Engineer: The target is an ester cyclase from a Candidatus Bathyarchaeota archaeon: MATVEVAREDVVRRQIESVGRDANVDDALYAPDAVRYDPVTAQGMKGRDAIRKWHEMIVKAFTDADSRVVSIISKGDFAAAEWAATGIHSGAFEMPMGTVGPTNRRVTLRGATFYRFNREGLIVEQYDYWDNANFAQQLGVKPLETMSRTRSVSFQWQGASVKFQA

The starting binder is a nanobody: EVQLQESGGGLVQAGGSLRLSCAASGSIANALFVGWYRQAPGKQREVVAVITKSGLPLYVDSVKGRFTISRDNAKNTVYLQMNSLKPEDTAVYYCNVDWGSRSGRSEWGKGTLVTVSS

The two are predicted to dock like this:
């Protein structure tokens, strides 16, 4: 019989390896009230529907997507995984701060994700971490020259301006 | 690469049962997920149930307790036992094999229609 940890690791592997390929499976993986945070959506995503919509956008924004688990550890209702991903930026990448039209660049990213599960084995909390400055550079987003406590910051992006709200 | 053939769809009264089968032309033991999706007219395709490589079944909320996914590895076949059927379960049901990141591809069956009348 698979242990609780093996069952959690299966869910983690499916979640990671579905990114860029199948957002519809999210309805079987996440609790309805799950929350997810990542470096691009720092405010977080509340609810399974919001998480699925974000993953749907990733499926549309990137083709030839390949997201794989490098390692997984788990204990009880926790799991963590290191992953590596690649894809071609072939569609609009829609962020809270603005949209980046397709660049046709291949991006490559490594990161780590931490999960908490409920008693039913569904994801209730997910925290994604990656080098967001490197990711932005690969997409052609120009980094700010200064990072200070201002009311707004601006980026230049291949014929468009993108603004953060502080 | 495998071919998938669904069977077992049809017309059933609300409260009734159906058993769907999906026969694969080759081994699916190494698939990351195998399972069932459905699409009602005018709706997006949605997951119904999947079973992982290690044998963990996962279900969407609307079918938990009513549907049971299983597989027979010797026959390269996956099953969906659908009990207590409701009119909202009416859809075309598709078998799916997802191989994960290795190839980036999933395989889909042609679908089998399930109609649940009130």
């Amino acid at each position: 019989m698979a242990t609780v940890e093996v069952a959690r690791e299966d869910v983690v592997r499916r979640q990671i390896e579905s990114v860029g390929r199948d957002a519809n499976v999210d309805d079987a993986l996440y609790a309805p009230d799950a929350v997810r945070y990542d470096p691009v959506t720092a405010q977080g995503m509340k609810g399974r529907d919001a998480i699925r919509k974000w993953h749907e956008m990733i499926v549309k924004a990137f083709t030839d997507a390949d997201s794989r688990v490098v390692s997984i550890i788990s204990k009880g209702d926790f799991a963590a995984a290191e992953w590596a991903a690649t894809g071609i930026h072939s569609g609009a990448f829609e962020m809270p701060m603005g949209t980046v039209g397709p660049t046709n660049r291949r991006v490559t990213l490594r990161g780590a994700t931490f999960y908490r599960f409920n008693r039913e084995g569904l994801i209730v909390e997910q925290y994604d971490y990656w080098d967001n400055a490197n990711f932005a550079q690969q997409l052609g987003v120009k980094p700010l020259e200064t990072m200070s406590r201002t009311r707004s910051v601006s980026f230049q992006w291949q014929g468009a301006s993108v603004k953060f709200q502080a | 690469e495998v071919q998938l053939q669904e069977s077992g769809g049809g017309l059933v009264q609300a409260g009734g049962s159906l058993r769907l089968s999906c026969a694969a032309s080759g081994s699916i033991a190494n698939a990351l997920f195998v399972g069932w999706y459905r699409q009602a007219p005018g709706k997006q395709r949605e997951v119904v149930a999947v079973i992982t490589k290690s044998g963990l079944p996962l279900y969407v909320d609307s079918v938990k307790g009513r549907f049971t996914i299983s597989r027979d590895n010797a026959k390269n076949t996956v099953y969906l036992q659908m009990n207590s059927l409701k009119p909202e379960d009416t859809a075309v049901y598709y078998c799916n094999v997802d191989w994960g990141s290795r190839s980036g591809r999933s395989e889909w069956g042609k679908g089998t229609l399930v109609t649940v009348s009130s």

How does it sit?

Analyst: All structures and outcomes here are computed predictions, and none is a measurement. Numbering is sequential along each chain, and residues belong to the binder unless marked as the target's.

The nanobody covers a mostly helical, highly charged surface. In CDR1, L32 rests against target R13, R14 and E17, and F33 against target R14, V25 and L29. In CDR2, T52 and S54 hydrogen-bond to target D10, while L56 meets target A7. In CDR3, D98 forms salt bridges with target R14 and R21, and S101 hydrogen-bonds to target E17 and D66. The framework adds further contacts.

Engineer: What does S54V/L56Y/Y59E do in CDR2?

Analyst: Predicted affinity is far lower. The mutant has no reliable pose, so its contacts are unknown. Valine lacks the hydroxyl that S54 offers target D10, a plausible cost, though the three substitutions cannot be separated.

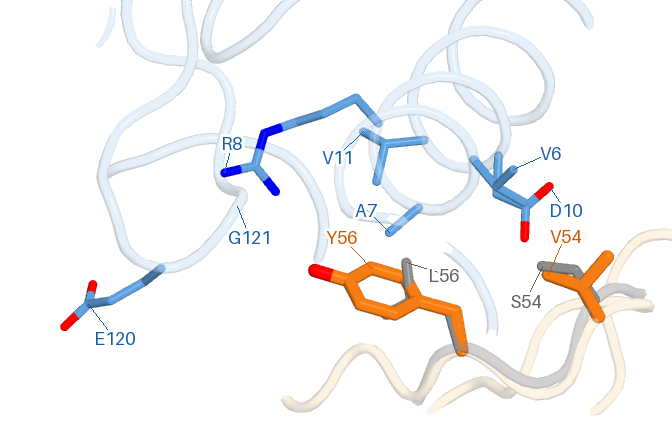
S54V and L56Y are overlaid on the earlier pose near target A7 and D10, with old side chains gray, new ones orange and target residues blue. These views use one predicted model apiece and draw its polar contacts as dashes; the text goes by what most predictions agree on, which may be fewer bonds.

Engineer: And L56P alone?

Analyst: It ranks far worse, with no dependable placement. Proline probably gives up leucine's packing against target A7, and its ring may distort the CDR2 backbone.

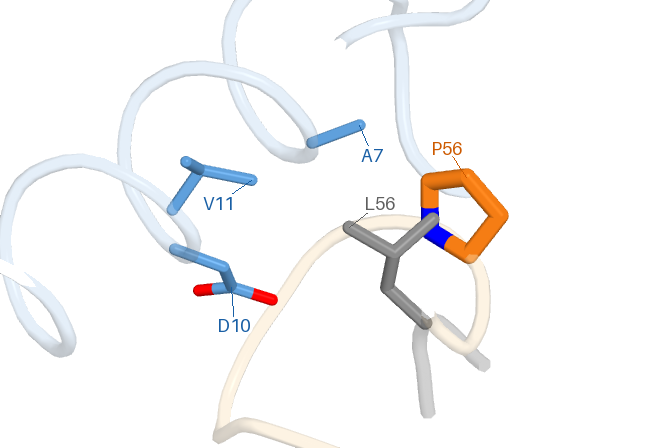
L56P is overlaid on the earlier pose beside target A7, D10 and V11.

Engineer: How about F33L/T52I/S101D, across all three CDRs?

Analyst: Computed binding goes down sharply, and the pose is uncertain. Leucine shrinks the ring lying against target R14, isoleucine cannot keep threonine's hydrogen bond to target D10, and aspartate brings negative charge toward target E17 and D66. Any of these could contribute.

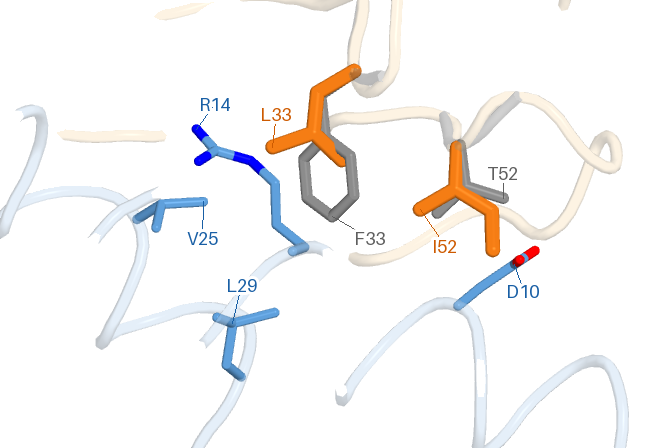
F33L and T52I are set on the earlier pose near target D10, R14, V25 and L29.

Engineer: What happens with L32Q/L56S/D98F?

Analyst: This mutant ranks worse and cannot be placed with confidence. Two packing leucines become polar, and phenylalanine has no charge to pair with target R14 and R21, so both packing and salt bridges may suffer.

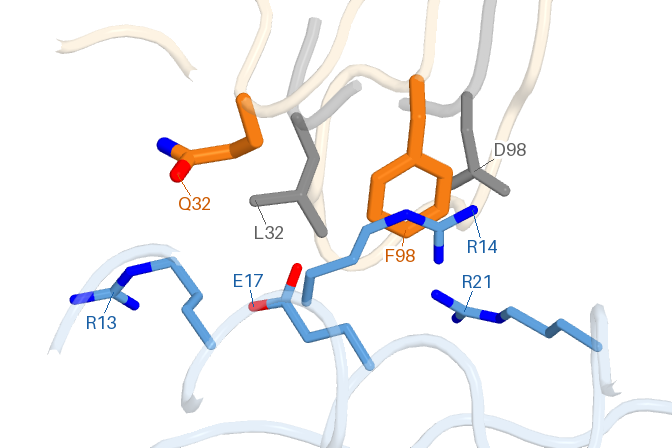
D98F and L32Q appear with target R13, R14, E17 and R21.

Engineer: And G100Y in CDR3?

Analyst: Predicted affinity is about unchanged. Glycine only grazes target E17 and R21, whereas tyrosine packs against target R13 and E17. Some packing appears elsewhere too, but hydrogen bonds to target D22, N24 and D66 disappear, perhaps cancelling the gain. The starting sequence remains the working design.

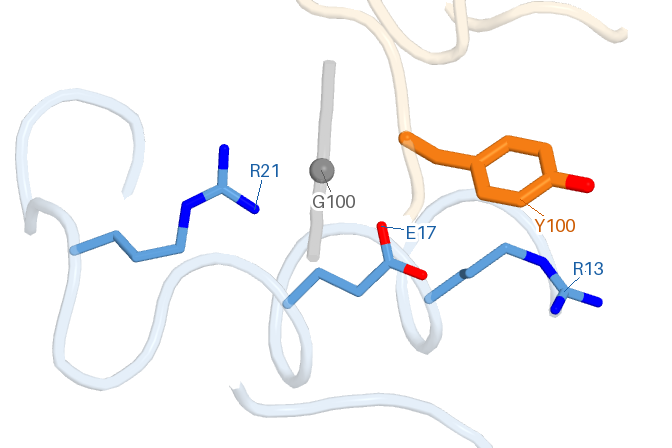
G100Y is shown beside target R13, E17 and R21.

Engineer: What about A29S/V34L/K53L in CDR1 and CDR2?

Analyst: It is computed to be strongly unfavorable, with no trustworthy pose. None of the original residues steadily touches the target, so contacts do not explain this result.

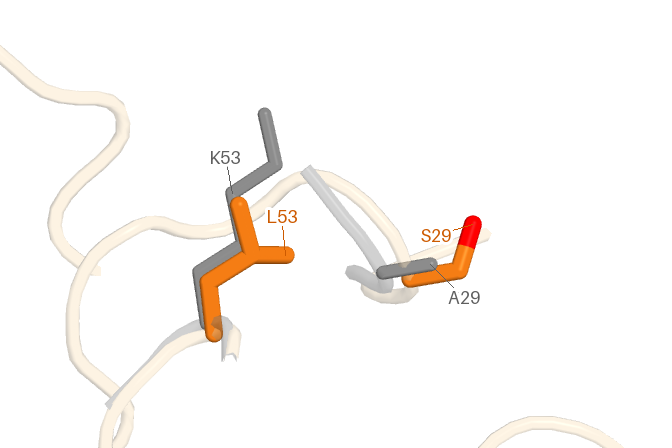
K53L and A29S are overlaid on the earlier pose, with no target residue close enough to draw.

Engineer: How does L56F/D98K/S106H fare?

Analyst: It ranks far worse, and its placement is unresolved. Lysine puts a positive charge where D98 pairs with target R14 and R21. Repulsion is a reasonable suspect, although the substitutions beside target A7 and at the interface edge may also matter.

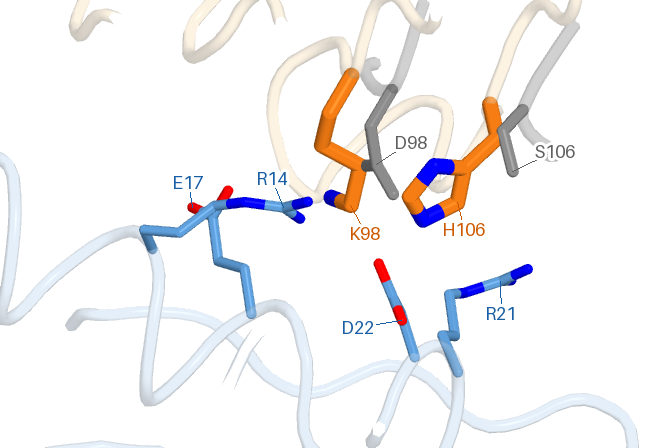
D98K and S106H appear with target R14, E17, R21 and D22.

Engineer: What does F33E do by itself?

Analyst: Predicted affinity is much lower, and no clear pose emerges. An acid might seem a natural partner for target R14, but the ring packs against that arginine and the nonpolar target V25 and L29. Glutamate probably cannot replace that broad surface.

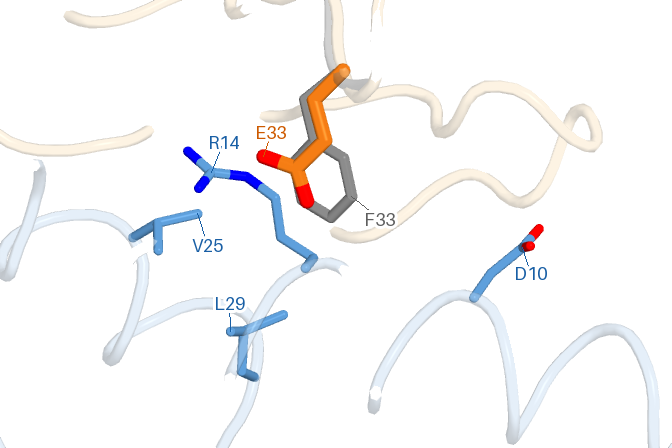
F33E is set on the earlier pose among target D10, R14, V25 and L29.

Engineer: And L56F/S101P/R105K?

Analyst: Computed binding goes down, leaving the new contacts uncertain. S101 bonds to target E17 through its backbone, which proline could disturb, while R105 only brushes target R21. The swap beside target A7 may share the blame.

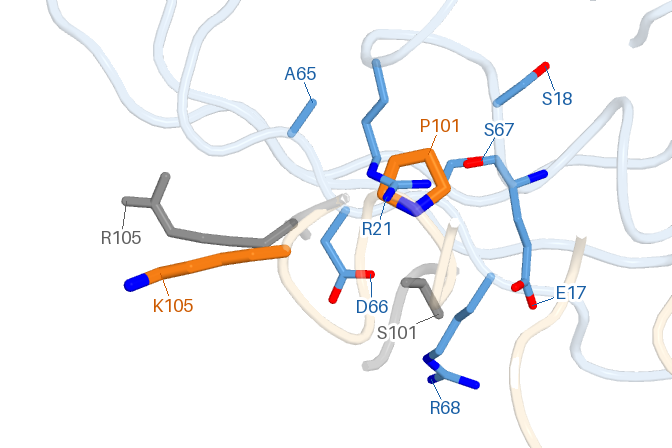
S101P and R105K are overlaid on the earlier pose near target E17, R21 and D66.

Engineer: What about L58P in CDR2?

Analyst: It ranks far worse, without a settled pose. L58 only skims target V11, A28 and L29, so backbone disruption seems likelier than lost packing. Proline restricts the chain and has no amide hydrogen to donate.

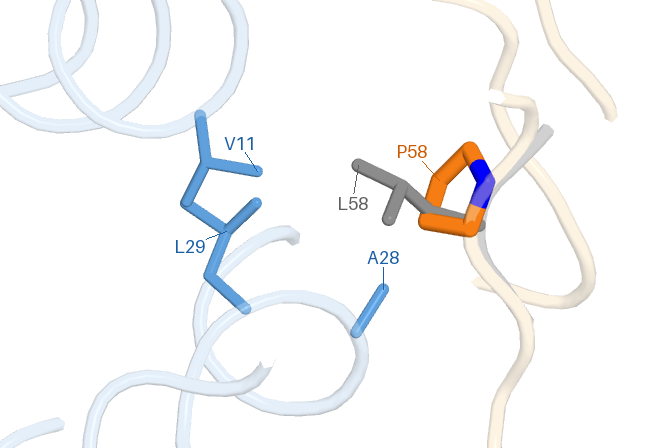
L58P is set on the earlier pose beside target V11, A28 and L29.

Engineer: How does F33Y/W99D/G104M compare?

Analyst: Predicted affinity is far lower, and no placement is convincing. Only F33 has steady target contacts beforehand. An added hydroxyl may fit poorly there, or the other substitutions may reshape CDR3.

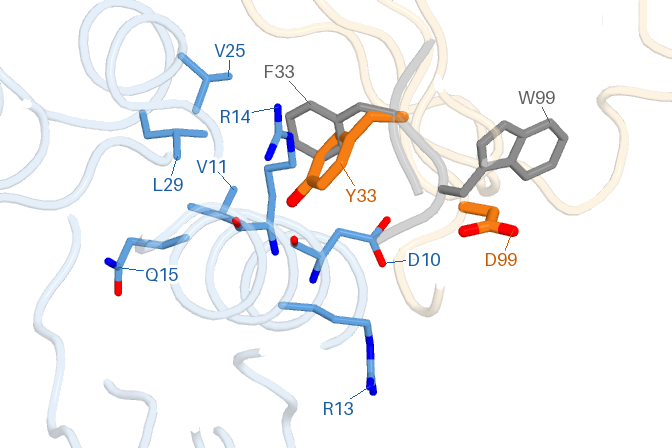
F33Y and W99D are overlaid on the earlier pose near target R14, V25 and L29.

Engineer: And L56V/G100P/S101N?

Analyst: This is computed to be highly unfavorable, with its pose in doubt. Valine has less reach toward target A7, and the CDR3 pair may upset the hydrogen bonds from S101 to target E17 and D66.

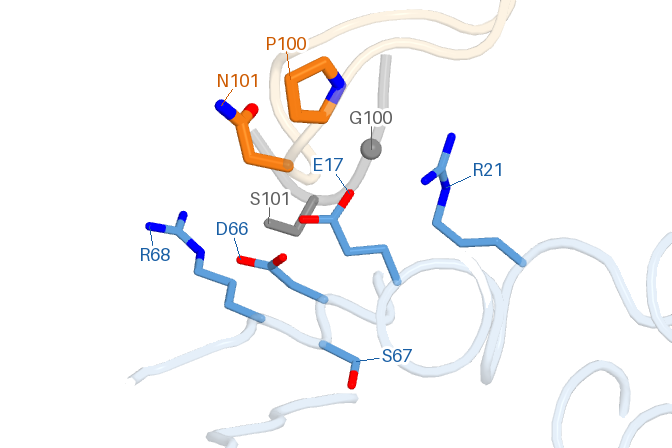
S101N and G100P appear with target E17, R21, D66 and R68.

Engineer: What happens with L32H/L56Y/R102H?

Analyst: It ranks better and becomes the working design. H32 keeps packing against target R13 and adds a hydrogen bond to target E17. Y56 still meets target A7 and bonds to the backbone of target E120. H102 lightly touches target D66 and R68, where arginine has no steady contact. Meanwhile, F33 loses target L29, and S101 its backbone bond to target E17. Rings that both pack and hydrogen-bond may suit this surface, but no single substitution can take the credit.

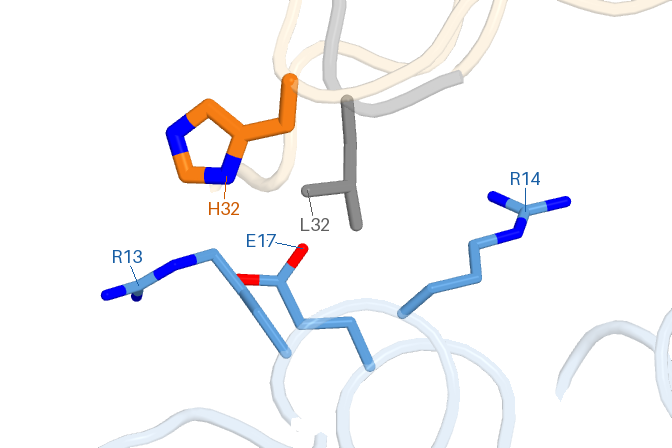
L32H is shown beside target R13, R14 and E17.

Engineer: What does S54H do on that background?

Analyst: Computed binding goes up, and the substitution is kept. Serine bonds to target D10 through both backbone and side chain. Histidine loses the backbone bond but keeps the other and packs against target V6 and D10, while Y56 gains target V11. The likely benefit is added packing with a polar contact preserved.

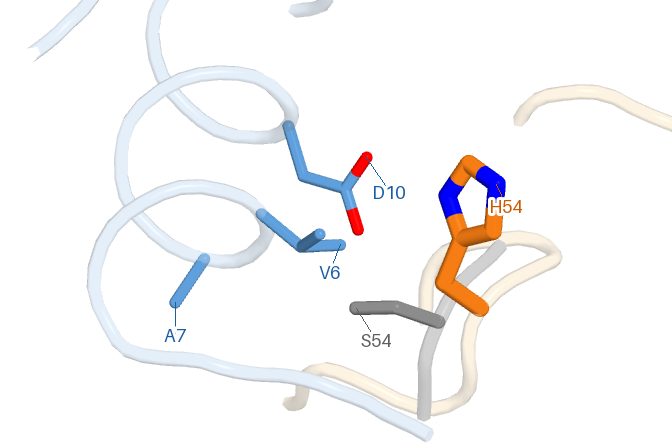
S54H appears with target V6, A7 and D10.

Engineer: And F33D?

Analyst: It ranks far worse than the working design and lacks a reliable pose. The ring now lies against target R13 and R14. As with glutamate, an acid apparently cannot replace that packing, even beside arginines.

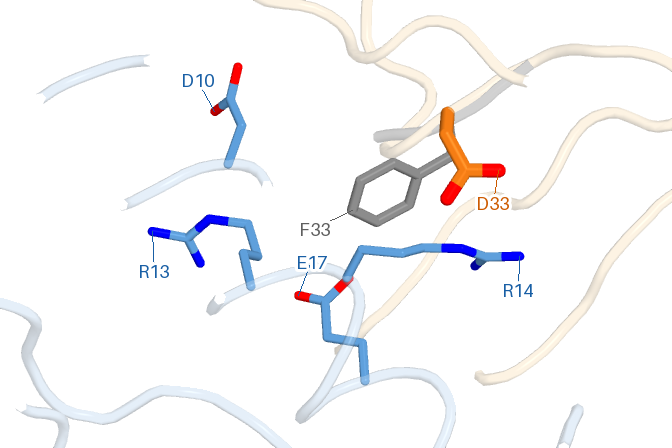
F33D is set on the earlier pose near target D10, R13, R14 and E17.

Engineer: How about D98E?

Analyst: Predicted affinity is higher, so it joins the working design. Glutamate keeps the salt bridge to target R21 but gives up the one to target R14. Among the shifts elsewhere, the G104 backbone gains a hydrogen bond to target R21. The longer acid may let CDR3 settle more comfortably.

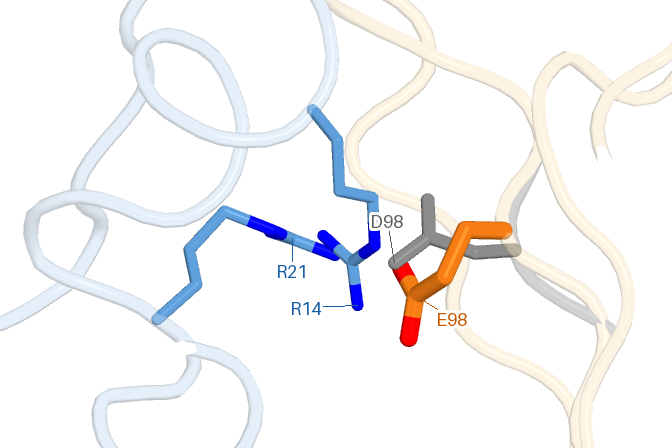
D98E is shown with target R14 and R21.

Engineer: What about T52K/H54R/E98W?

Analyst: Computed binding goes down steeply, with no credible pose, and the mutant is dropped. Tryptophan cannot form the salt bridge to target R21. Lysine and arginine could attract target D10, but may be too long to reproduce the existing hydrogen bonds.

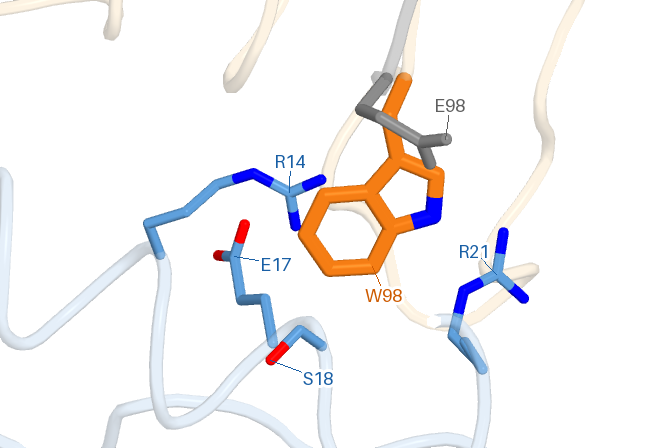
E98W is overlaid on the earlier pose near target R14, E17 and R21.

Engineer: Which design is best overall?

Analyst: The one carrying L32H/S54H/L56Y/D98E/R102H, which ranks far better than the start and has a confidently predicted interface: EVQLQESGGGLVQAGGSLRLSCAASGSIANAHFVGWYRQAPGKQREVVAVITKHGYPLYVDSVKGRFTISRDNAKNTVYLQMNSLKPEDTAVYYCNVEWGSHSGRSEWGKGTLVTVSS

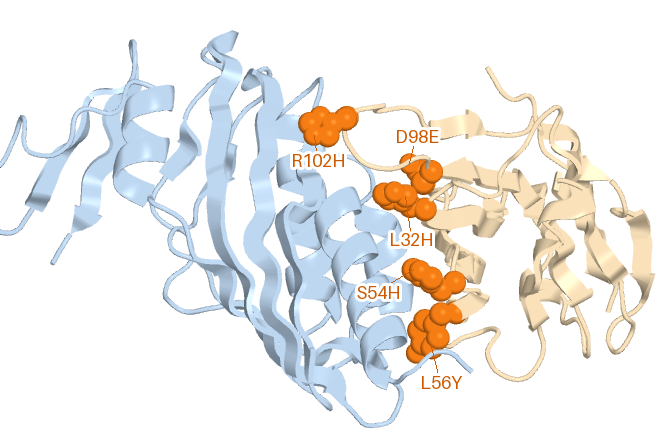
The whole final complex shows the target in pale blue and the binder in pale orange, with side chains that differ from the start as orange spheres.

Engineer: What does this target want from a binder?

Analyst: The predictions favor packing combined with hydrogen bonds along the target helix from V6 to E17. That means histidine at 32 for target R13 and E17, phenylalanine at 33 against target R13 and R14, threonine at 52 and histidine at 54 for target D10, and tyrosine at 56 over target A7 and V11. They also favor an acid at 98, preferably glutamate, facing target R21. Single substitutions support the choices at 33, 54 and 98 most directly.

Framework Y37, R45, V47, V60 and D61 supply hydrogen bonds, packing and a salt bridge to target R48, though alternatives there are untested. The predictions argue against acids at 33 and proline at 56 or 58. Less certainly, since the evidence comes from combined substitutions, they disfavor proline at 100 or 101, replacing T52, and losing the negative charge at 98.